Interviewer: The target is a CAP domain-containing protein from Deinococcus: MPFETEVLRLTNQARARGWNCETQQWGGPALPPLQRDSRLEVAALAQSAGMALYGFFDHRSAVDGSTPSERVEATGLRARASGENIAAGQETPEEVVQGWLHSPGHCHNIMGDYTRVGVSYVYRQDSPYLRYWTQVFATPAE

The starting binder is a nanobody, numbered sequentially rather than by an antibody scheme: DVQLQASGGGSVQAGGSLRLSCVASQNLSDGVPMGWYRQVPGSQRERVALIANDNILYAGSVEGRFTISRDNAKNSIYLQMNNLKPEDSAVYYCRAWLKKSYWGQGTQVTVSS

Here is the predicted structure of the unmutated complex.
Amino acid sequence: MPFETEVLRLTNQARARGWNCETQQWGGPALPPLQRDSRLEVAALAQSAGMALYGFFDHRSAVDGSTPSERVEATGLRARASGENIAAGQETPEEVVQGWLHSPGHCHNIMGDYTRVGVSYVYRQDSPYLRYWTQVFATPAE
Amino acid sequence: DVQLQASGGGSVQAGGSLRLSCVASQNLSDGVPMGWYRQVPGSQRERVALIANDNILYAGSVEGRFTISRDNAKNSIYLQMNNLKPEDSAVYYCRAWLKKSYWGQGTQVTVSS
Repeated sequence: MPFETEVLRLTNQARARGWNCETQQWGGPALPPLQRDSRLEVAALAQSAGMALYGFFDHRSAVDGSTPSERVEATGLRARASGENIAAGQETPEEVVQGWLHSPGHCHNIMGDYTRVGVSYVYRQDSPYLRYWTQVFATPAE
Repeated sequence: DVQLQASGGGSVQAGGSLRLSCVASQNLSDGVPMGWYRQVPGSQRERVALIANDNILYAGSVEGRFTISRDNAKNSIYLQMNNLKPEDSAVYYCRAWLKKSYWGQGTQVTVSS
């Protein structure tokens, strides 16, 4: 789990320091840290493992046809809002977080109005991209 | 089963261009990774390019010279190869992943000095 922990740390670092997704520069508003949530980690693992084992790269899972929000729902977490970032091929947490921050859609998830996050990394030698990364974000409905 | 047919190889002088095509026997969604590999005699196949949705990966030796693209209406991927060098000479294979991988038959590219 060191890679997942480092992805979380770098994500919260960008939020705390204030990354601006449009200018791709520091100096945006600081945001509260995201809290890790074990249910979101289950959803993230389902996606990273699914991509590695079934050889797809898509938000819609080829395993069972599920969407990101359906995977969150399947954990029993009731969410007001959820989001997902996926990546494949990057070798380090730093590479993957930098890639997401420099992609406006992914960046808006990282800098989004969420409270919880789950991260999963999967390596599979016999997969097209070898390394698969998923972040799942949510704000519980409570 | 999916069948893949590669074409477009040939002989060209260094600095020239070729475009390879790979046609799948059935429609594959954009999330199904497809790509190009190449092999010289006596070596293992090496990855040249991959595409799945917006995620494109190139081997360092071809980046900036080769472009992979996908046309789902034609069940096809392409490899545009520009500024070809003699070391690009190989049999080029296309590949697709649908839980297991499927390979095309290959198309020969020969680049002369």

How does it sit?

Designer: Mainly across two target loops, around Phe57 and around Pro128 and Tyr129. The binder's CDR2 meets both, its CDR1 lies along target Gly55 to Phe57, and its CDR3 reaches Pro128. All structures and binding effects here are computed, not measured in a laboratory.

Interviewer: Take the mutant with N55S and L98R. Binder Asn55 touches target Phe57 and Tyr129 and hydrogen-bonds to Ala88 and Tyr129, while binder Leu98 grazes target Tyr54.

Designer: It underperforms in silico against the starting design, which remains our template, the best design so far. Serine keeps the Phe57 and Tyr129 contacts but loses the bond to Ala88's backbone, probably because it is too short. The arginine finds no lasting partner, and binder Trp97 gains contact with target Gly55 and Asp126.

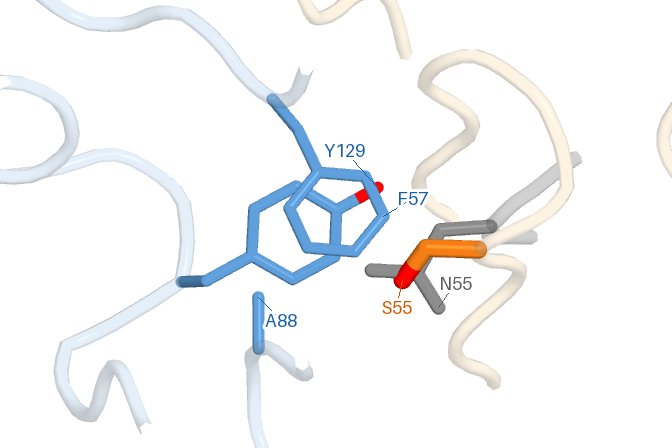
N55S near target Phe57, Ala88 and Tyr129, with the old side chain gray, the new one orange and target residues blue. In every panel, a dashed line is a polar contact in that particular model; a bond that most other predictions lack is treated as absent in the text.

Interviewer: What about L50F with N55T? Binder Leu50 rests against target Pro128 and Tyr129, and Asn55 again has its Ala88 bond at stake.

Designer: The pair is predicted to be strongly deleterious. No reliable binding arrangement emerges, so explanations are tentative: phenylalanine may crowd the target loop, and threonine lacks asparagine's reach.

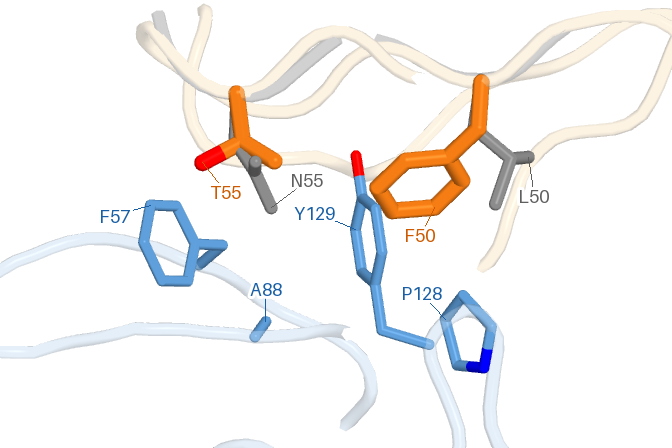
N55T and L50F overlaid on the template's pose, with target Phe57, Ala88, Pro128 and Tyr129.

Interviewer: And D54T with L57F? Binder Asp54 brushes target Phe57, and binder Leu57 leans on target Tyr129.

Designer: This mutant underperforms badly in silico, and its placement is uncertain. The added ring might fit poorly beside Tyr129, or losing aspartate might unsettle the CDR2 turn.

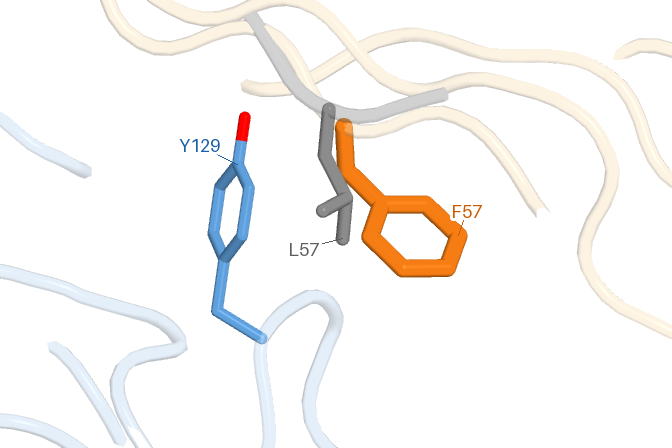
L57F beside target Tyr129.

Interviewer: Suppose L50F comes with L57Y, replacing both binder leucines that touch target Tyr129.

Designer: The predicted effect is severely deleterious, with no dependable model of the complex. Aromatic rings can stack with tyrosine, but these may need more room than the site offers.

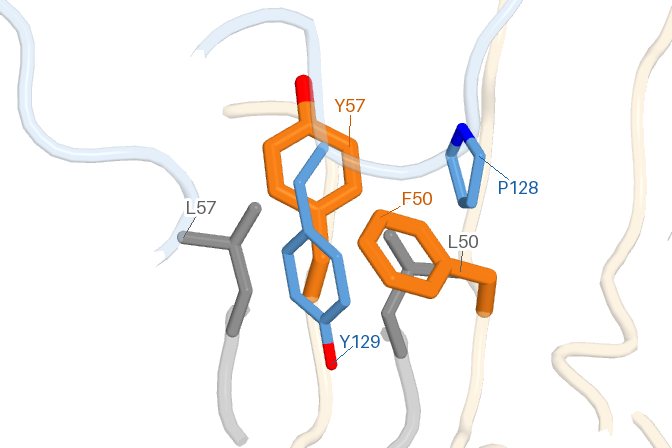
L50F and L57Y near target Pro128 and Tyr129.

Interviewer: D54N and N55T alter binder neighbors, one skimming target Phe57 and the other bonding to target Ala88 and Tyr129. What happens?

Designer: In silico, they underperform by a wide margin, leaving the docking unresolved. Aspartate to asparagine preserves shape, so I suspect the branched threonine, although the lost charge could also matter.

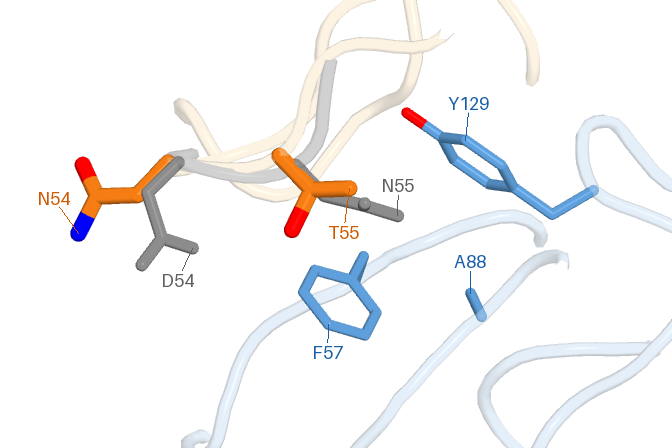
N55T and D54N overlaid on the template's pose, with target Phe57, Ala88 and Tyr129.

Interviewer: How about L50G with N53Y? Binder Leu50 covers target Pro128 and Tyr129, and binder Asn53 hydrogen-bonds to target Asp58 and the Phe57 backbone.

Designer: That is predicted to be highly deleterious, and no trustworthy pose appears. Glycine removes a hydrophobic side chain, while tyrosine probably cannot reproduce the compact amide's bonds.

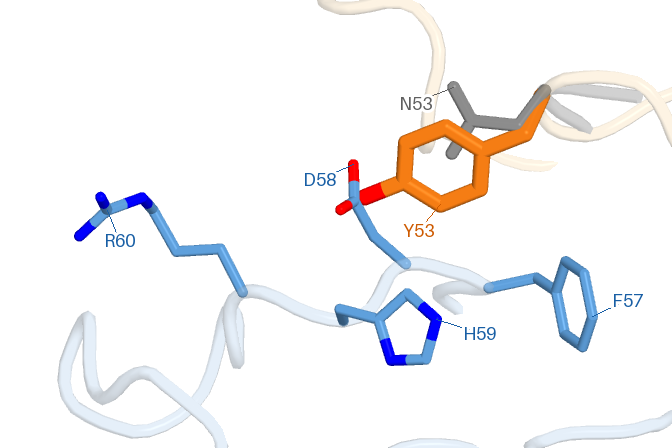
N53Y overlaid on the template's pose, with target Phe57, Asp58, His59 and Arg60.

Interviewer: Now I51P with N55T. Binder Ile51 only just reaches target Tyr129, whereas Asn55 sits against it and bonds to target Ala88.

Designer: The mutant heavily underperforms in silico, without a settled position on the target. Proline lacks a backbone NH and could distort the strand entering CDR2. N55T keeps appearing in poor mutants, though never alone.

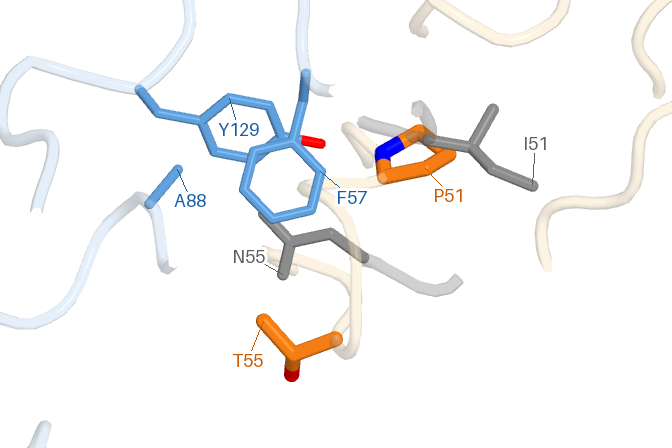
N55T and I51P overlaid on the template's pose, with target Phe57, Ala88 and Tyr129.

Interviewer: What do G31R and W97V do? Binder Gly31 makes a backbone-to-backbone hydrogen bond with target Phe57, and binder Trp97 lies against target Pro128.

Designer: Together they are predicted to be very deleterious, and the complex cannot be placed reliably. Arginine may obstruct the close backbone approach, and valine offers proline far less surface than tryptophan does.

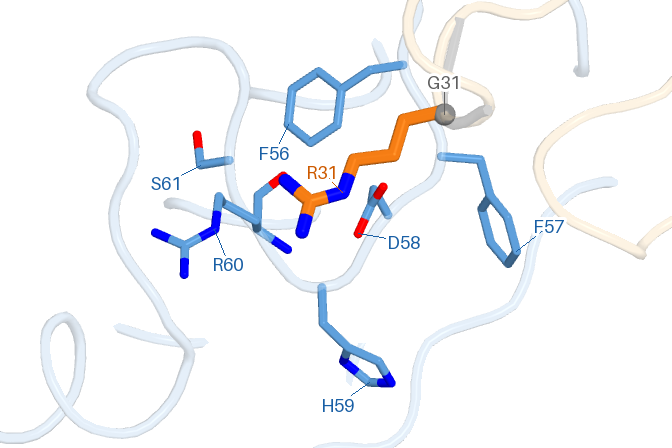
G31R overlaid on the template's pose, with target residues Phe56 through Ser61.

Interviewer: Consider L57T with K99G. Binder Leu57 contacts target Tyr129, and binder Lys99 grazes target Tyr54.

Designer: This one outperforms in silico and becomes the template. Thr57 touches Tyr129 only lightly, and Gly99 still grazes Tyr54, so the contacts don't explain the gain. Glycine might let CDR3 settle more comfortably, but neither replacement can be credited alone.

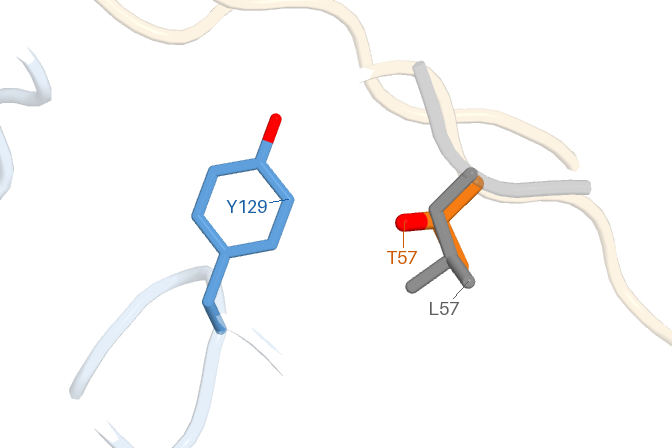
L57T beside target Tyr129.

Interviewer: Then T57Y with G99E, replacing those light contacts with target Tyr129 and Tyr54?

Designer: Against the new template, they are predicted to be strongly deleterious. Binder Tyr57 does press against Tyr129, while Glu99 has no consistent target contact. Added contact is evidently not enough; ring bulk or the new charge may carry a cost.

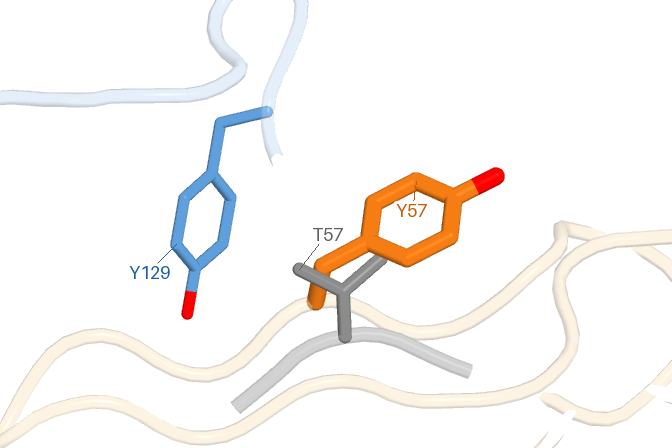
T57Y beside target Tyr129.

Interviewer: What if G31R joins L50F? Binder Gly31 bonds to target Phe57, and Leu50 meets target Pro128 and Tyr129.

Designer: The mutant underperforms drastically in silico, with no credible docking. Both replacements add bulk where the partners already meet, so crowding is plausible at either site.

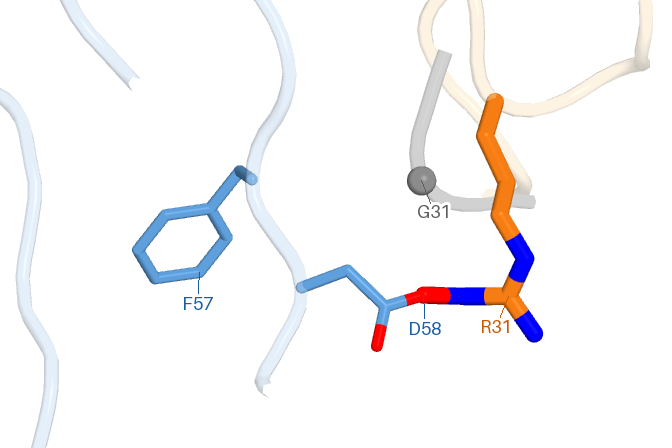
G31R near target Phe57 and Asp58.

Interviewer: And N53Y with W97N? Binder Asn53 bonds to target Phe57 and Asp58, and Trp97 touches target Pro128.

Designer: These are predicted to be severely deleterious, and the binder's position is unclear. They swap a small polar group for a ring and a ring for a small polar group, probably mismatching both target surfaces.

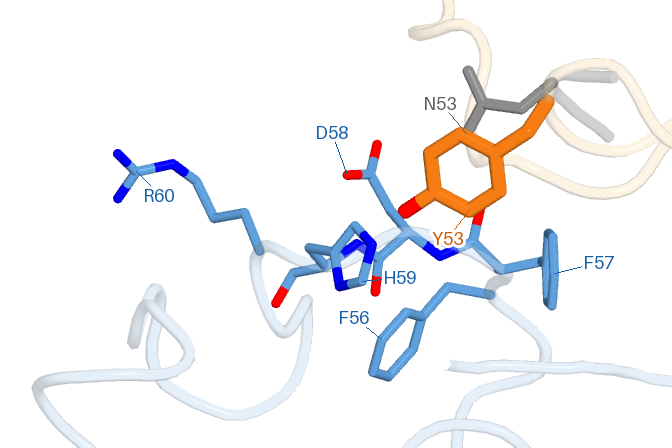
N53Y overlaid on the template's pose, with target residues Phe56 through Arg60.

Interviewer: Take P33G with G99E. Binder Pro33 nestles against target Gly55, Phe56 and Pro128, while Gly99 skims target Tyr54.

Designer: It underperforms in silico. Binder Gly33 gains a backbone bond to target Gly55, which proline could not donate, but gives up proline's packing, and Glu99 has no stable partner. Elsewhere, binder Thr57 settles against target Tyr129 and binder Arg95 forms a salt bridge with target Asp126. Those gains apparently don't offset the losses.

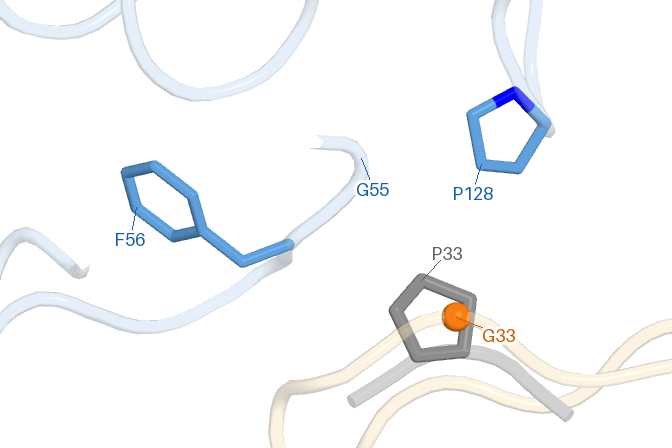
P33G near target Gly55, Phe56 and Pro128.

Interviewer: How does W97E fare with G99E? The original binder residues sit at target Pro128 and Tyr54, respectively.

Designer: The prediction is strongly deleterious, with no convincing pose. Tryptophan's broad face is gone, and the added negative charges may be unwelcome near target Asp126.

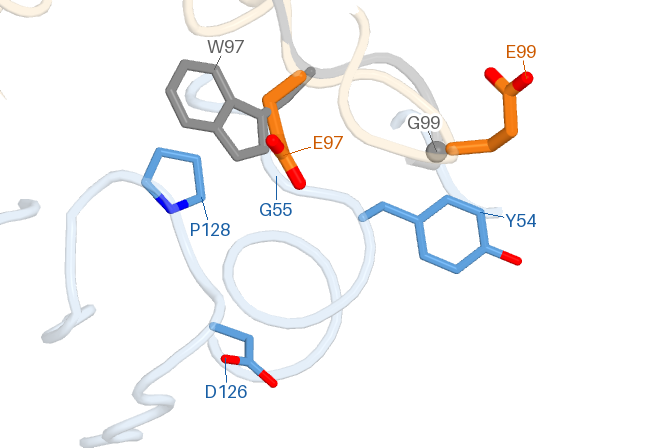
W97E and G99E overlaid on the template's pose, with target Tyr54, Gly55, Asp126 and Pro128.

Interviewer: What about V32I with P33A? Binder Val32 has no regular target contact, and Pro33 touches target Gly55, Phe56 and Pro128.

Designer: This mutant outperforms by a wide margin in silico and becomes the template. Binder Ala33 bonds to the target Gly55 backbone while still touching Pro128, and Ile32 brushes target Gly55, Phe56 and Ala62. Binder Thr57 also rests against target Tyr129, and Gly99 gains a backbone bond to target Tyr54. Alanine probably combines a free backbone NH with packing that glycine lacks, although isoleucine may share the credit.

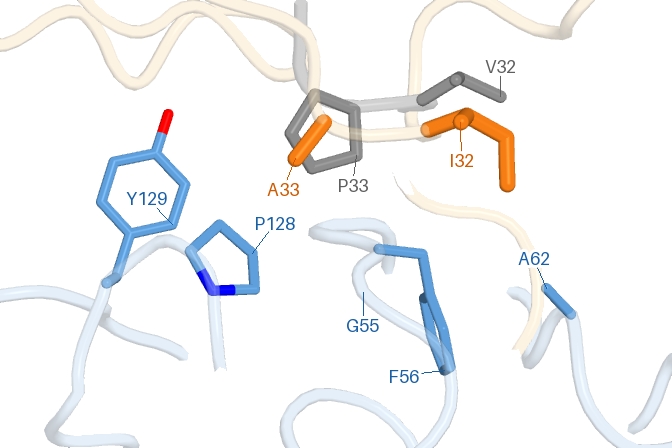
P33A and V32I near target Gly55, Phe56, Ala62, Pro128 and Tyr129.

Interviewer: Now N53S with G99M. Binder Asn53 bonds to target Phe57 and Asp58, and Gly99 to the target Tyr54 backbone.

Designer: They are predicted to be highly deleterious. Serine keeps the Phe57 bond but loses Asp58, while methionine lies against Tyr54 without the backbone bond. The extra hydrophobic contact seems a poor exchange for those hydrogen bonds.

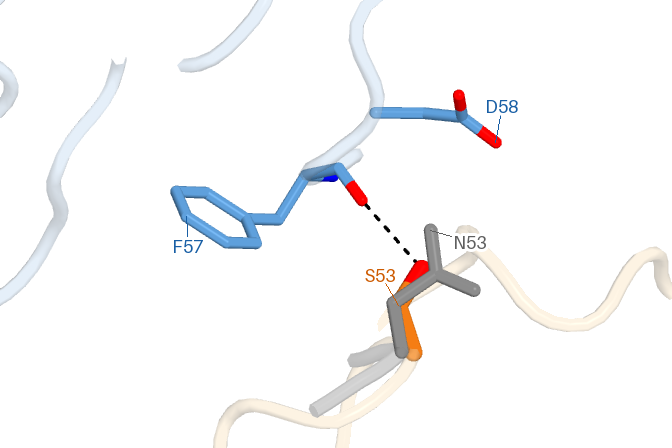
N53S near target Phe57 and Asp58.

Interviewer: And N55M with G99K? Binder Asn55 engages target Phe57, Ala88 and Tyr129, and Gly99 bonds to target Tyr54.

Designer: In silico, the mutant underperforms severely and has no reliable placement. Methionine cannot reproduce the amide's hydrogen bonding, and restoring lysine may disturb the backbone's approach to Tyr54.

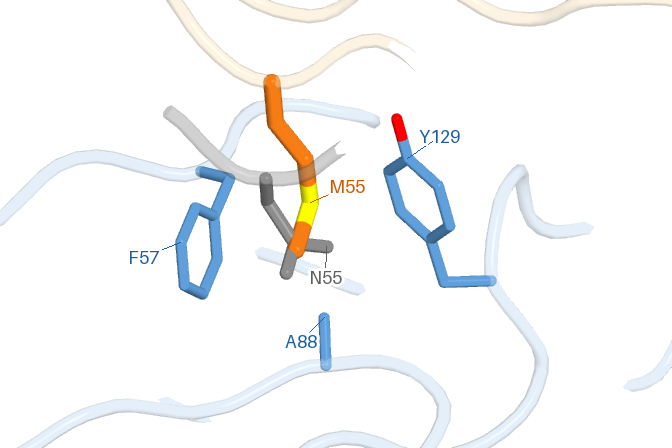
N55M near target Phe57, Ala88 and Tyr129.

Interviewer: Which design comes out best overall?

Designer: The one carrying V32I, P33A, L57T and K99G. It far outperforms the start in silico, with a confidently modelled interface: DVQLQASGGGSVQAGGSLRLSCVASQNLSDGIAMGWYRQVPGSQRERVALIANDNITYAGSVEGRFTISRDNAKNSIYLQMNNLKPEDSAVYYCRAWLGKSYWGQGTQVTVSS

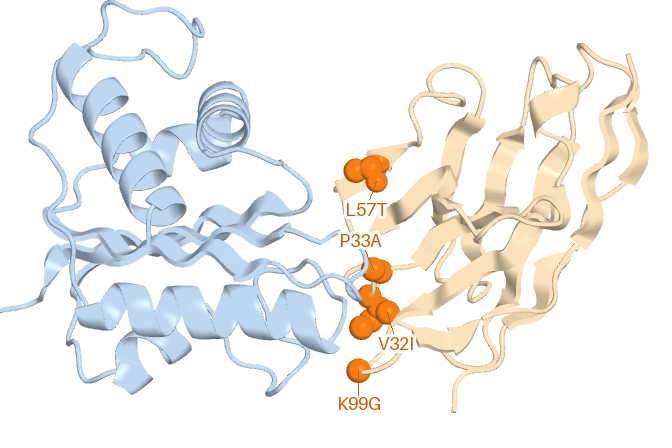
The final complex, with the target pale blue, the binder pale orange and side chains that differ from the start as orange spheres.

Interviewer: So what does this target want from a binder?

Designer: The predictions favor small residues that bring the binder's backbone close to the target's: Gly31 bonding to target Phe57, Ala33 to target Gly55 and Gly99 to target Tyr54, with isoleucine at binder position 32. In CDR2 they favor asparagine at 53, for target Phe57 and Asp58, and at 55, for target Ala88 and Tyr129. Target Pro128 and Tyr129 suit a snug, largely hydrophobic surface from binder Leu50, Ala52, Thr57 and Trp97.

They disfavor aromatic rings at binder positions 50, 53 and 57, arginine at 31, proline at 51, long side chains at 99, and the loss of Trp97 or either asparagine. Because the replacements come in pairs, each preference is an inference rather than an isolated effect.